# Single swaps in an antibody Fv against a putative transcriptional regulator

The target is a putative transcriptional regulator from Enterobacterales, possibly one domain of it: MDLSEKIKAIRTAEELSQSKFCEIMEMSISTLKKYEGGHAEPGGAVLVKITQHPRFEKYALWLMTGKTSEAAGQISPALSPDGQNEISNRQNGQKAG

The starting Fv, numbered sequentially along each chain: VH: QITLKESGPTLVKPTQTLTLTCTVSGFSLTEYAVHWIRQPPGKALEWLGVIWPSGNANYNAAFMSRLTITKDNSKNQVVLTMNNMDPVDTATYYCARALEDSMAFGYWGQGTLVTVSS VL: DIQMTQSPSSLSASVGDRVTITCKASQDIDNNLAWYQQKPGKAPKLLIYDATNRATGVPDRFSGSGYGTDFTFTISSLQPEDIATYFCQQFSDFPWTFGQGTKLEIK

The predicted pose of the binder on its target:
Amino acid sequence: MDLSEKIKAIRTAEELSQSKFCEIMEMSISTLKKYEGGHAEPGGAVLVKITQHPRFEKYALWLMTGKTSEAAGQISPALSPDGQNEISNRQNGQKAG
Amino acid sequence: QITLKESGPTLVKPTQTLTLTCTVSGFSLTEYAVHWIRQPPGKALEWLGVIWPSGNANYNAAFMSRLTITKDNSKNQVVLTMNNMDPVDTATYYCARALEDSMAFGYWGQGTLVTVSS
Amino acid sequence: DIQMTQSPSSLSASVGDRVTITCKASQDIDNNLAWYQQKPGKAPKLLIYDATNRATGVPDRFSGSGYGTDFTFTISSLQPEDIATYFCQQFSDFPWTFGQGTKLEIK
Repeated sequence: MDLSEKIKAIRTAEELSQSKFCEIMEMSISTLKKYEGGHAEPGGAVLVKITQHPRFEKYALWLMTGKTSEAAGQISPALSPDGQNEISNRQNGQKAG
Repeated sequence: QITLKESGPTLVKPTQTLTLTCTVSGFSLTEYAVHWIRQPPGKALEWLGVIWPSGNANYNAAFMSRLTITKDNSKNQVVLTMNNMDPVDTATYYCARALEDSMAFGYWGQGTLVTVSS
Repeated sequence: DIQMTQSPSSLSASVGDRVTITCKASQDIDNNLAWYQQKPGKAPKLLIYDATNRATGVPDRFSGSGYGTDFTFTISSLQPEDIATYFCQQFSDFPWTFGQGTKLEIK
């Protein structure tokens, strides 16, 4: 799963619209649409903002490595084939497989 | 009920600093950005800038050198400061908030007319 | 900056007429476009967001279409209360920019 797909998964797991995510990320909607559409890869500044944000820091390990850690409170969002997340049905992160 | 209301002076002399306050209700400044937009009489609207939930701001480059937007989350207040006012800055000033699921401005203050003249 | 060009700048029509206003963006903005109604002395009112979606409480006679650079706003059957200035706005990229407006009158 590439960074673009992971960012979309985090956003959908948090039940955020693209516009609401842009308000948190302080970015234009055109930039987010390019990331989620696979037309651009997020840069380091964007990744730092996600991983340091109190709402998203629980996904930091998974975003950067694909791994989770229950002991550290590090989880993954769940994914579906149509892009819907399954986080509402989970209490732990999903390991990459 | 979501509301925004602009307040501040209606007459400013050239070179003076304008300070306007947007008081919000029905939502948290920690959850939603607030934008400032102005409209010179008979002309198009101009976006001035935004203050994000984090407290960071983005500005239209045309105004960036003399424009500051700040906020106090506990007072539900957003403050616009514009230095070195000129008669061309005469306009109705609005604060606005986007919809929940779009960046379109669904919520506007009533606006305040600021006249800049000697 | 993304420029928004509206046509026409003014328009006169009869009650019951179909009214069409166009907006062109100087670059691709996807569907990141809104239409507003503004009556004299009042704040703008959002009618259409994301190019095609009516805002809450907006009558069915108002509609929008388009994607990319060319957008159309339509009033299917003009009513007396629709006298206003209408303008488009892009929210694709900074700075947000507005069309110059179309003044609609009833003859």

All structures and binding effects here come from computation, not experiment.

## 1. Serine in place of heavy Met103

Serine in place of heavy Met103, in CDR-H3, is predicted to be neutral. Methionine rests against target Ser19 and Glu23, while serine only grazes Ser19, so that packing seems dispensable. The starting Fv remains the parent sequence.

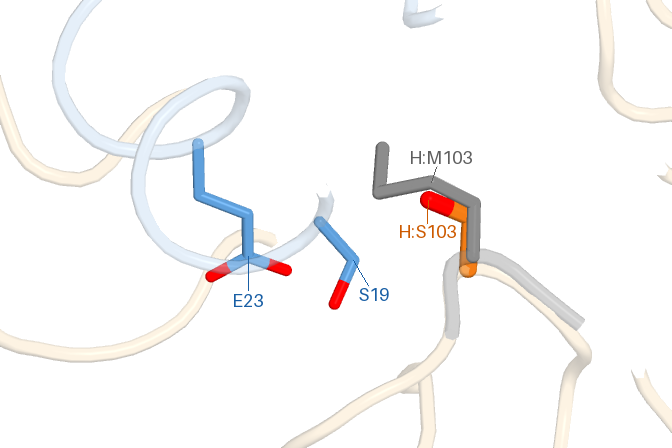
Serine (orange) in place of heavy Met103 (gray), with target Ser19 and Glu23 in blue. These views use one predicted model apiece and draw its polar contacts as dashes; a bond that most other predictions lack is treated as absent in the text.

## 2. Arginine in place of heavy Trp52

With arginine in place of heavy Trp52, in CDR-H2, predicted binding is sharply reduced. Tryptophan lies against target Glu23 and Glu26, whereas the mutant cannot be placed reliably. A positive charge looks attractive beside glutamates, but apparently cannot replace the broad, flat ring. Trp52 stays.

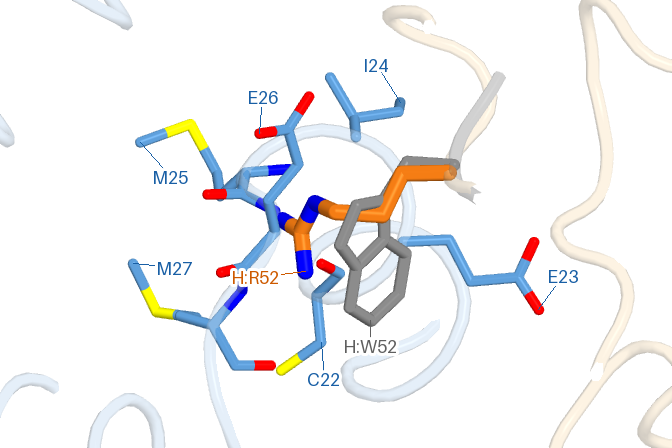
Arginine in place of heavy Trp52, overlaid on the parent pose beside target Cys22 through Met27.

## 3. Threonine in place of heavy Ser54

Threonine in place of heavy Ser54, also in CDR-H2, is predicted to be deleterious and is dropped. Both residues hydrogen-bond to target Glu26, and threonine adds packing against it, so the contacts do not explain the loss.

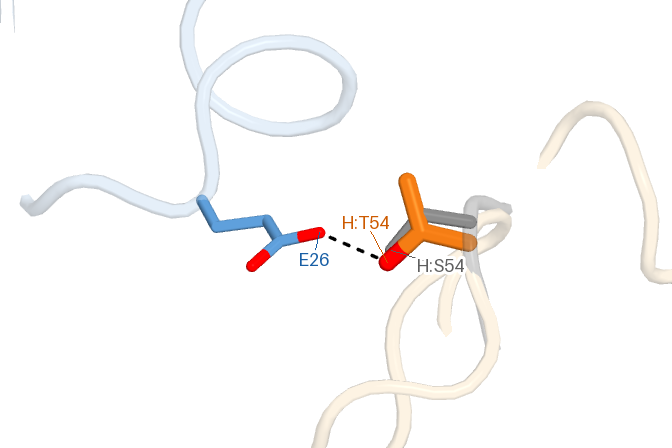
Threonine in place of heavy Ser54, with target Glu26.

## 4. Aspartate in place of light Ser92

Predicted binding is unchanged by aspartate in place of light Ser92, in CDR-L3. Serine hydrogen-bonds to target Ser30 through the backbone. Aspartate keeps a backbone pairing there and extends it to Ile29, while light Asp30 gains a salt bridge to target Lys33. Heavy Asp101 loses its packing against target Ser17, which may offset the gains. The parent sequence keeps serine.

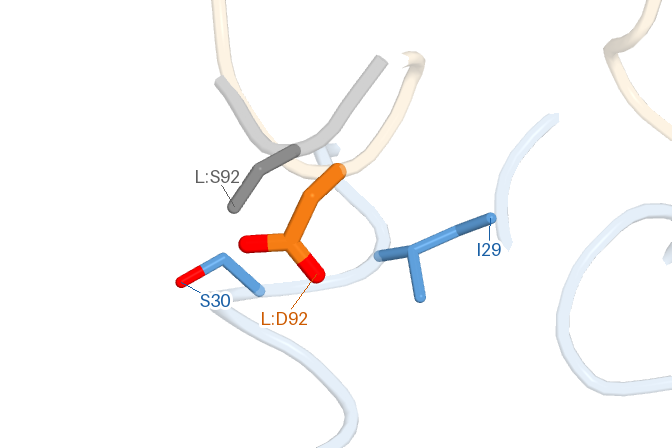
Aspartate in place of light Ser92, with target Ile29 and Ser30.

## 5. Isoleucine in place of light Phe94

The mutant with isoleucine in place of light Phe94, in CDR-L3, is about as likely to bind, by the model. Phenylalanine leans on target Met27 and Ser28, while isoleucine makes no lasting contact. Either the ring contributes little, or a new hydrogen bond from light Asp93 to target Ser30 compensates. The swap is not kept.

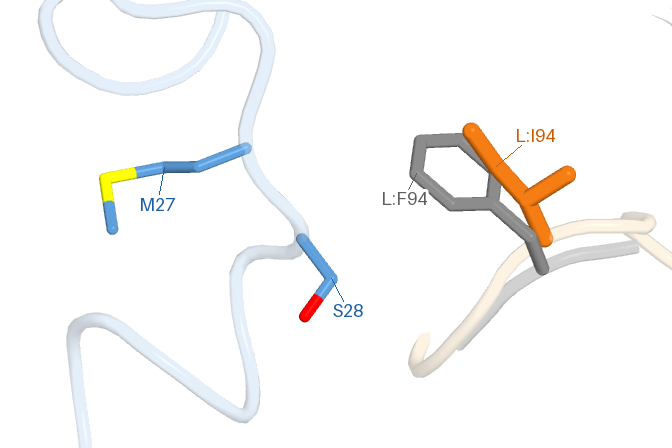
Isoleucine in place of light Phe94, with target Met27 and Ser28.

## 6. Tyrosine in place of light Asn32

With tyrosine in place of light Asn32, in CDR-L1, the Fv is predicted to bind more weakly. Asparagine sits against target Ile29 and hydrogen-bonds to Lys33. Tyrosine packs against both but hydrogen-bonds to target Gln18 instead.

Light Asp30 and Phe91 gain contacts, yet hydrogen bonds from light Asn31 to target Lys33 and from heavy Ser102 to target Ser19 disappear. The bulky ring may shift the fit across the interface. The parent sequence stands.

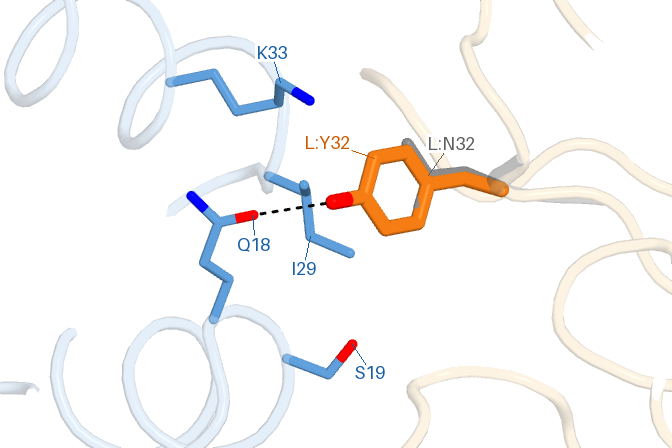
Tyrosine in place of light Asn32, with the parent overlaid on the new pose near target Gln18, Ser19, Ile29 and Lys33.

## 7. Serine in place of light Asp93

Serine in place of light Asp93, in CDR-L3, is predicted to be strongly deleterious. Aspartate hydrogen-bonds to target Ser28, and without it the model finds no convincing arrangement of the complex. A short, neutral hydroxyl seems a poor substitute for the carboxylate, so Asp93 stays.

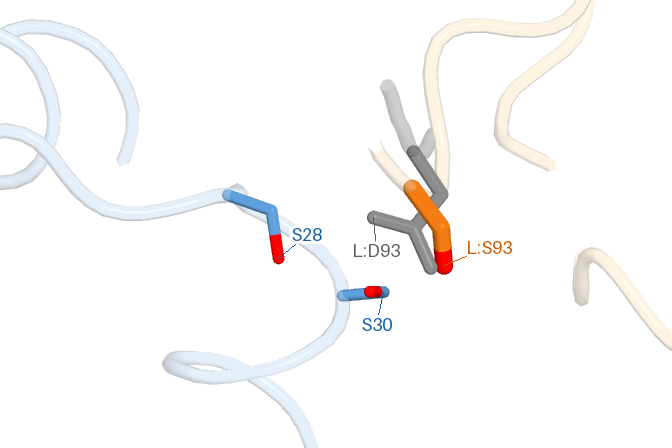
Serine in place of light Asp93, with target Ser28 and Ser30.

## 8. Lysine in place of heavy Trp52

Lysine in place of heavy Trp52 makes the Fv less likely to bind, by the model. The ring's contacts with target Glu23 and Glu26 give way to a different pose, where lysine forms a salt bridge with target Asp2 and touches Gly38. This suggests that a flexible cation cannot hold the original arrangement. The swap is discarded.

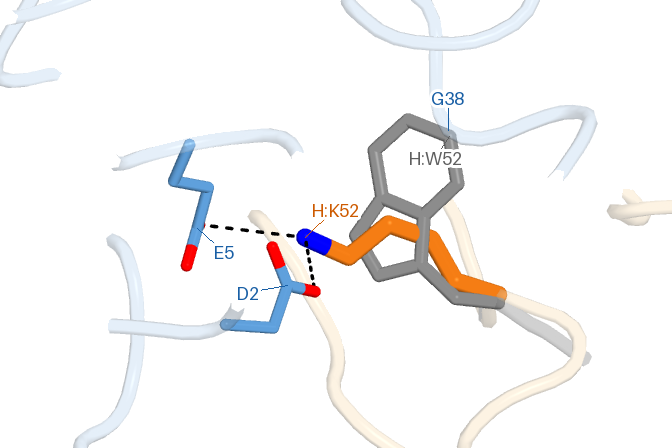
Lysine in place of heavy Trp52, with the parent overlaid on the new pose near target Asp2, Glu5 and Gly38.

## 9. Threonine in place of light Asp93

Predicted binding is reduced with threonine in place of light Asp93. The hydrogen bond moves from target Ser28 to Ser30, and heavy Asp101 no longer packs against target Ser17. Neither hydroxyl residue matches aspartate, which points to a need for its charge or geometry. Asp93 is retained.

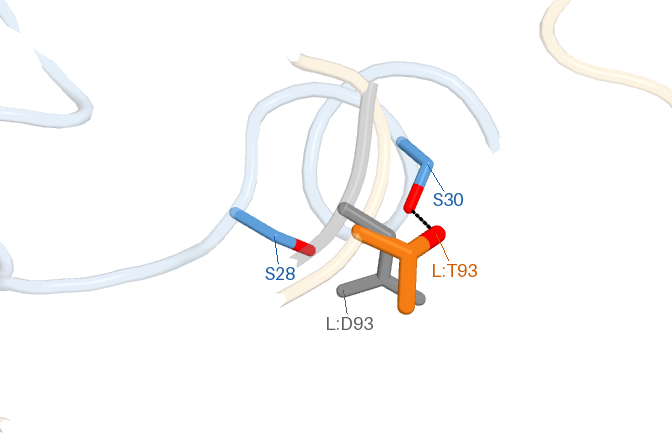
Threonine in place of light Asp93, with target Ser28 and Ser30.

## 10. Glutamate in place of heavy Trp52

The mutant with glutamate in place of heavy Trp52 is predicted to bind far more weakly and is set aside. It has no dependable pose. The swap removes the ring from target Glu23 and Glu26 and would put a like charge beside them. Since both charges fare poorly here, losing the ring is probably the shared problem.

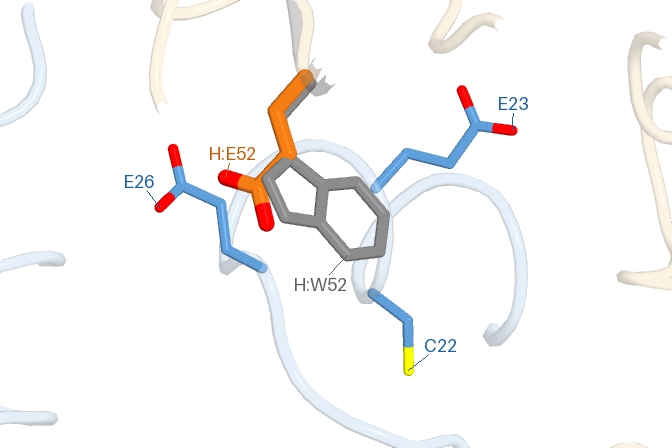
Glutamate in place of heavy Trp52, overlaid on the parent pose beside target Cys22, Glu23 and Glu26.

## 11. Asparagine in place of heavy Ala98

Asparagine in place of heavy Ala98, in CDR-H3, is predicted to be beneficial and joins the parent sequence. Both residues only brush target Glu23. An amide may suit that carboxylate better than a methyl does, but these contacts show no clear cause.

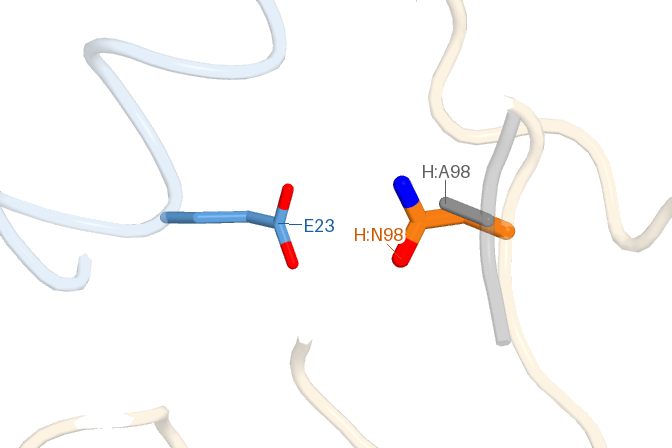
Asparagine in place of heavy Ala98, with target Glu23.

## 12. Threonine in place of light Ser92

With threonine in place of light Ser92, the Fv is less likely to bind, by the model. Serine's hydrogen bonds to target Ser30 give way to glancing contacts with Ser28, Ile29 and Ser30, and light Asn32 loses its bond to target Lys33. Because aspartate is tolerated, branching next to the backbone is a likelier cause than size. Ser92 stays.

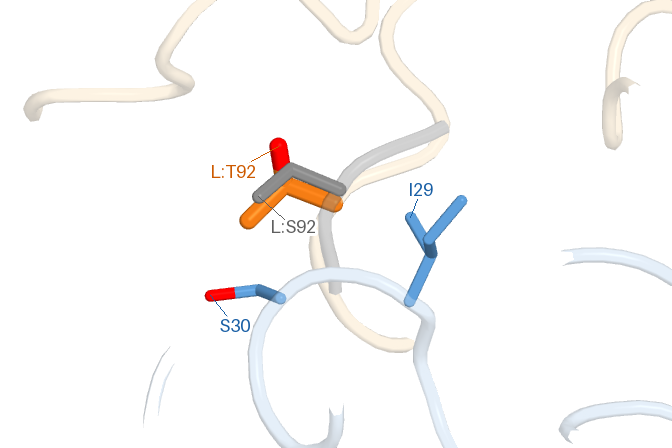
Threonine in place of light Ser92, with target Ile29 and Ser30.

## 13. Glutamate in place of heavy Tyr32

Glutamate in place of heavy Tyr32, in CDR-H1, leaves predicted binding unchanged. Tyrosine only skims target Lys20 and Glu23. Glutamate forms a salt bridge with Lys20 but also sits near Glu23, so attraction and repulsion may cancel. The swap is not carried forward.

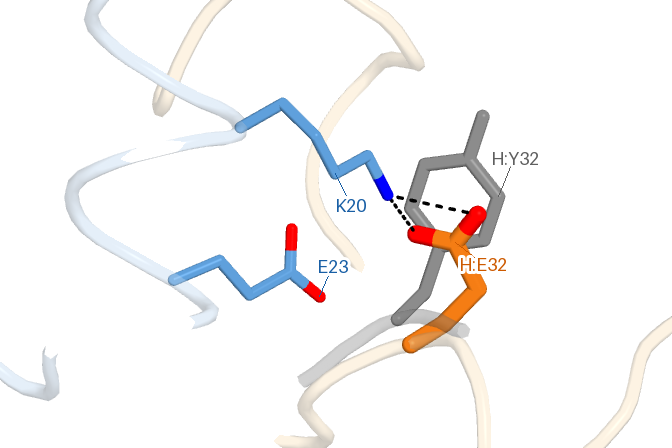
Glutamate in place of heavy Tyr32, with target Lys20 and Glu23.

## 14. Leucine in place of heavy Pro53

The mutant with leucine in place of heavy Pro53, in CDR-H2, is predicted to bind more tightly and becomes the parent sequence. Both residues pack against target Glu23, so no new partner accounts for the gain. Leucine may fit more snugly, or removing proline may let the loop relax.

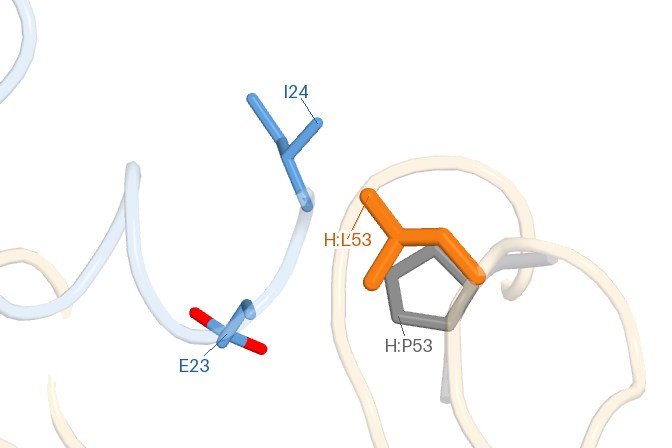
Leucine in place of heavy Pro53, with target Glu23 and Ile24.

## 15. Aspartate in place of light Asn32

Predicted binding is improved by aspartate in place of light Asn32. Packing against target Ile29 persists, and the hydrogen bond to Lys33 becomes a salt bridge. Light Asp30 also pairs with that lysine, although heavy Tyr32 loses packing against target Lys20. Unlike tyrosine, aspartate preserves asparagine's shape while adding a complementary charge, which likely explains the benefit. It enters the parent sequence.

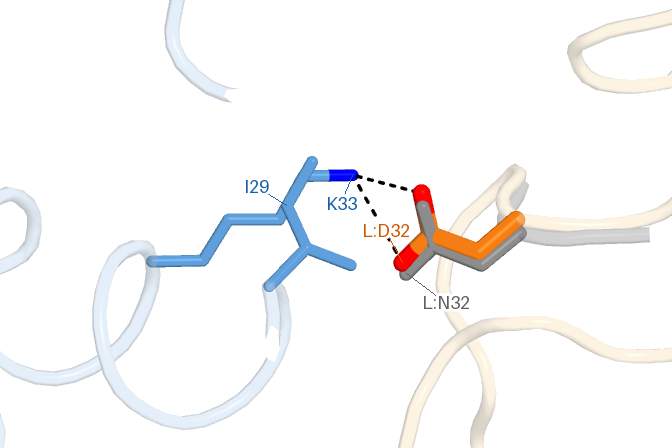
Aspartate in place of light Asn32, with target Ile29 and Lys33.

## 16. Phenylalanine in place of heavy Asn98

Phenylalanine in place of heavy Asn98 is predicted to be neutral. In the current parent sequence, asparagine hydrogen-bonds to target Glu23, which phenylalanine hardly reaches. Heavy Ala33 gains packing against Glu23, and heavy Met103 shifts from it to target Cys22 and Ile29. This repacking may repay the lost bond, so polarity does not look essential here. Asn98 stays.

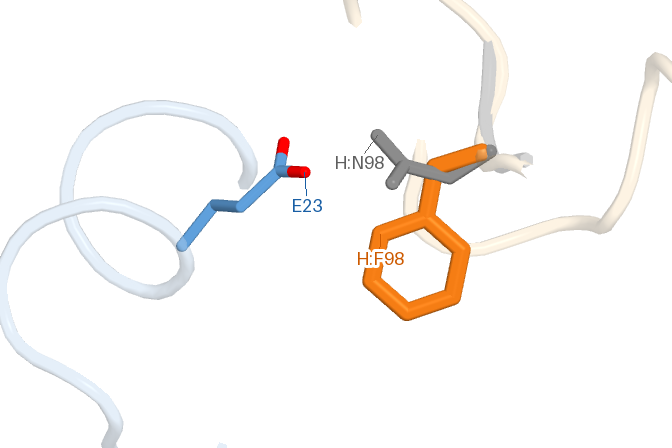
Phenylalanine in place of heavy Asn98, with the parent overlaid on the new pose near target Glu23.

## What the predictions favor

The best design carries heavy Asn98, heavy Leu53 and light Asp32, and is predicted to bind far more tightly than the starting Fv, with a confidently modelled interface: VH: QITLKESGPTLVKPTQTLTLTCTVSGFSLTEYAVHWIRQPPGKALEWLGVIWLSGNANYNAAFMSRLTITKDNSKNQVVLTMNNMDPVDTATYYCARNLEDSMAFGYWGQGTLVTVSS VL: DIQMTQSPSSLSASVGDRVTITCKASQDIDNDLAWYQQKPGKAPKLLIYDATNRATGVPDRFSGSGYGTDFTFTISSLQPEDIATYFCQQFSDFPWTFGQGTKLEIK

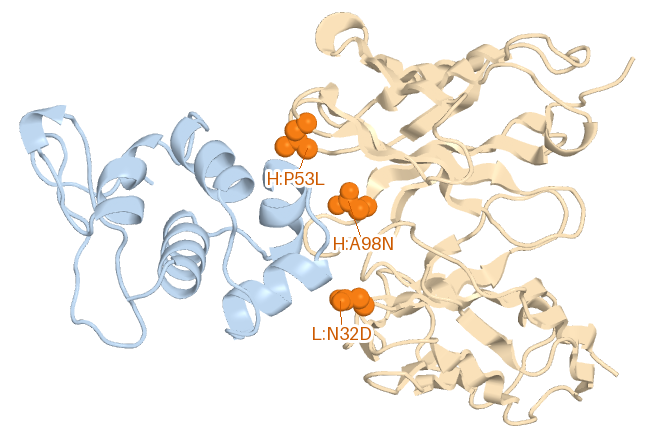
The final complex, with the target pale blue, the Fv pale orange and the swapped side chains as orange spheres.

Around target Glu23 and Glu26, the predictions favor tryptophan at heavy 52, leucine over proline at heavy 53, and serine over threonine at heavy 54, whose hydrogen bond to Glu26 is joined by one from heavy Asn56. Heavy 98 does better with asparagine than alanine, and phenylalanine serves about as well as asparagine.

Along target Ser28 to Lys33, they favor aspartate at light 93 to engage Ser28, a light 92 residue that preserves the backbone pairing with Ser30, and a compact acid at light 32 facing Lys33. Heavy Met103, heavy Tyr32 and light Phe94 each tolerate the one swap tried.

The predictions argue against charged replacements for heavy Trp52, threonine at heavy 54 or light 92, small hydroxyl residues at light 93, and bulky tyrosine at light 32.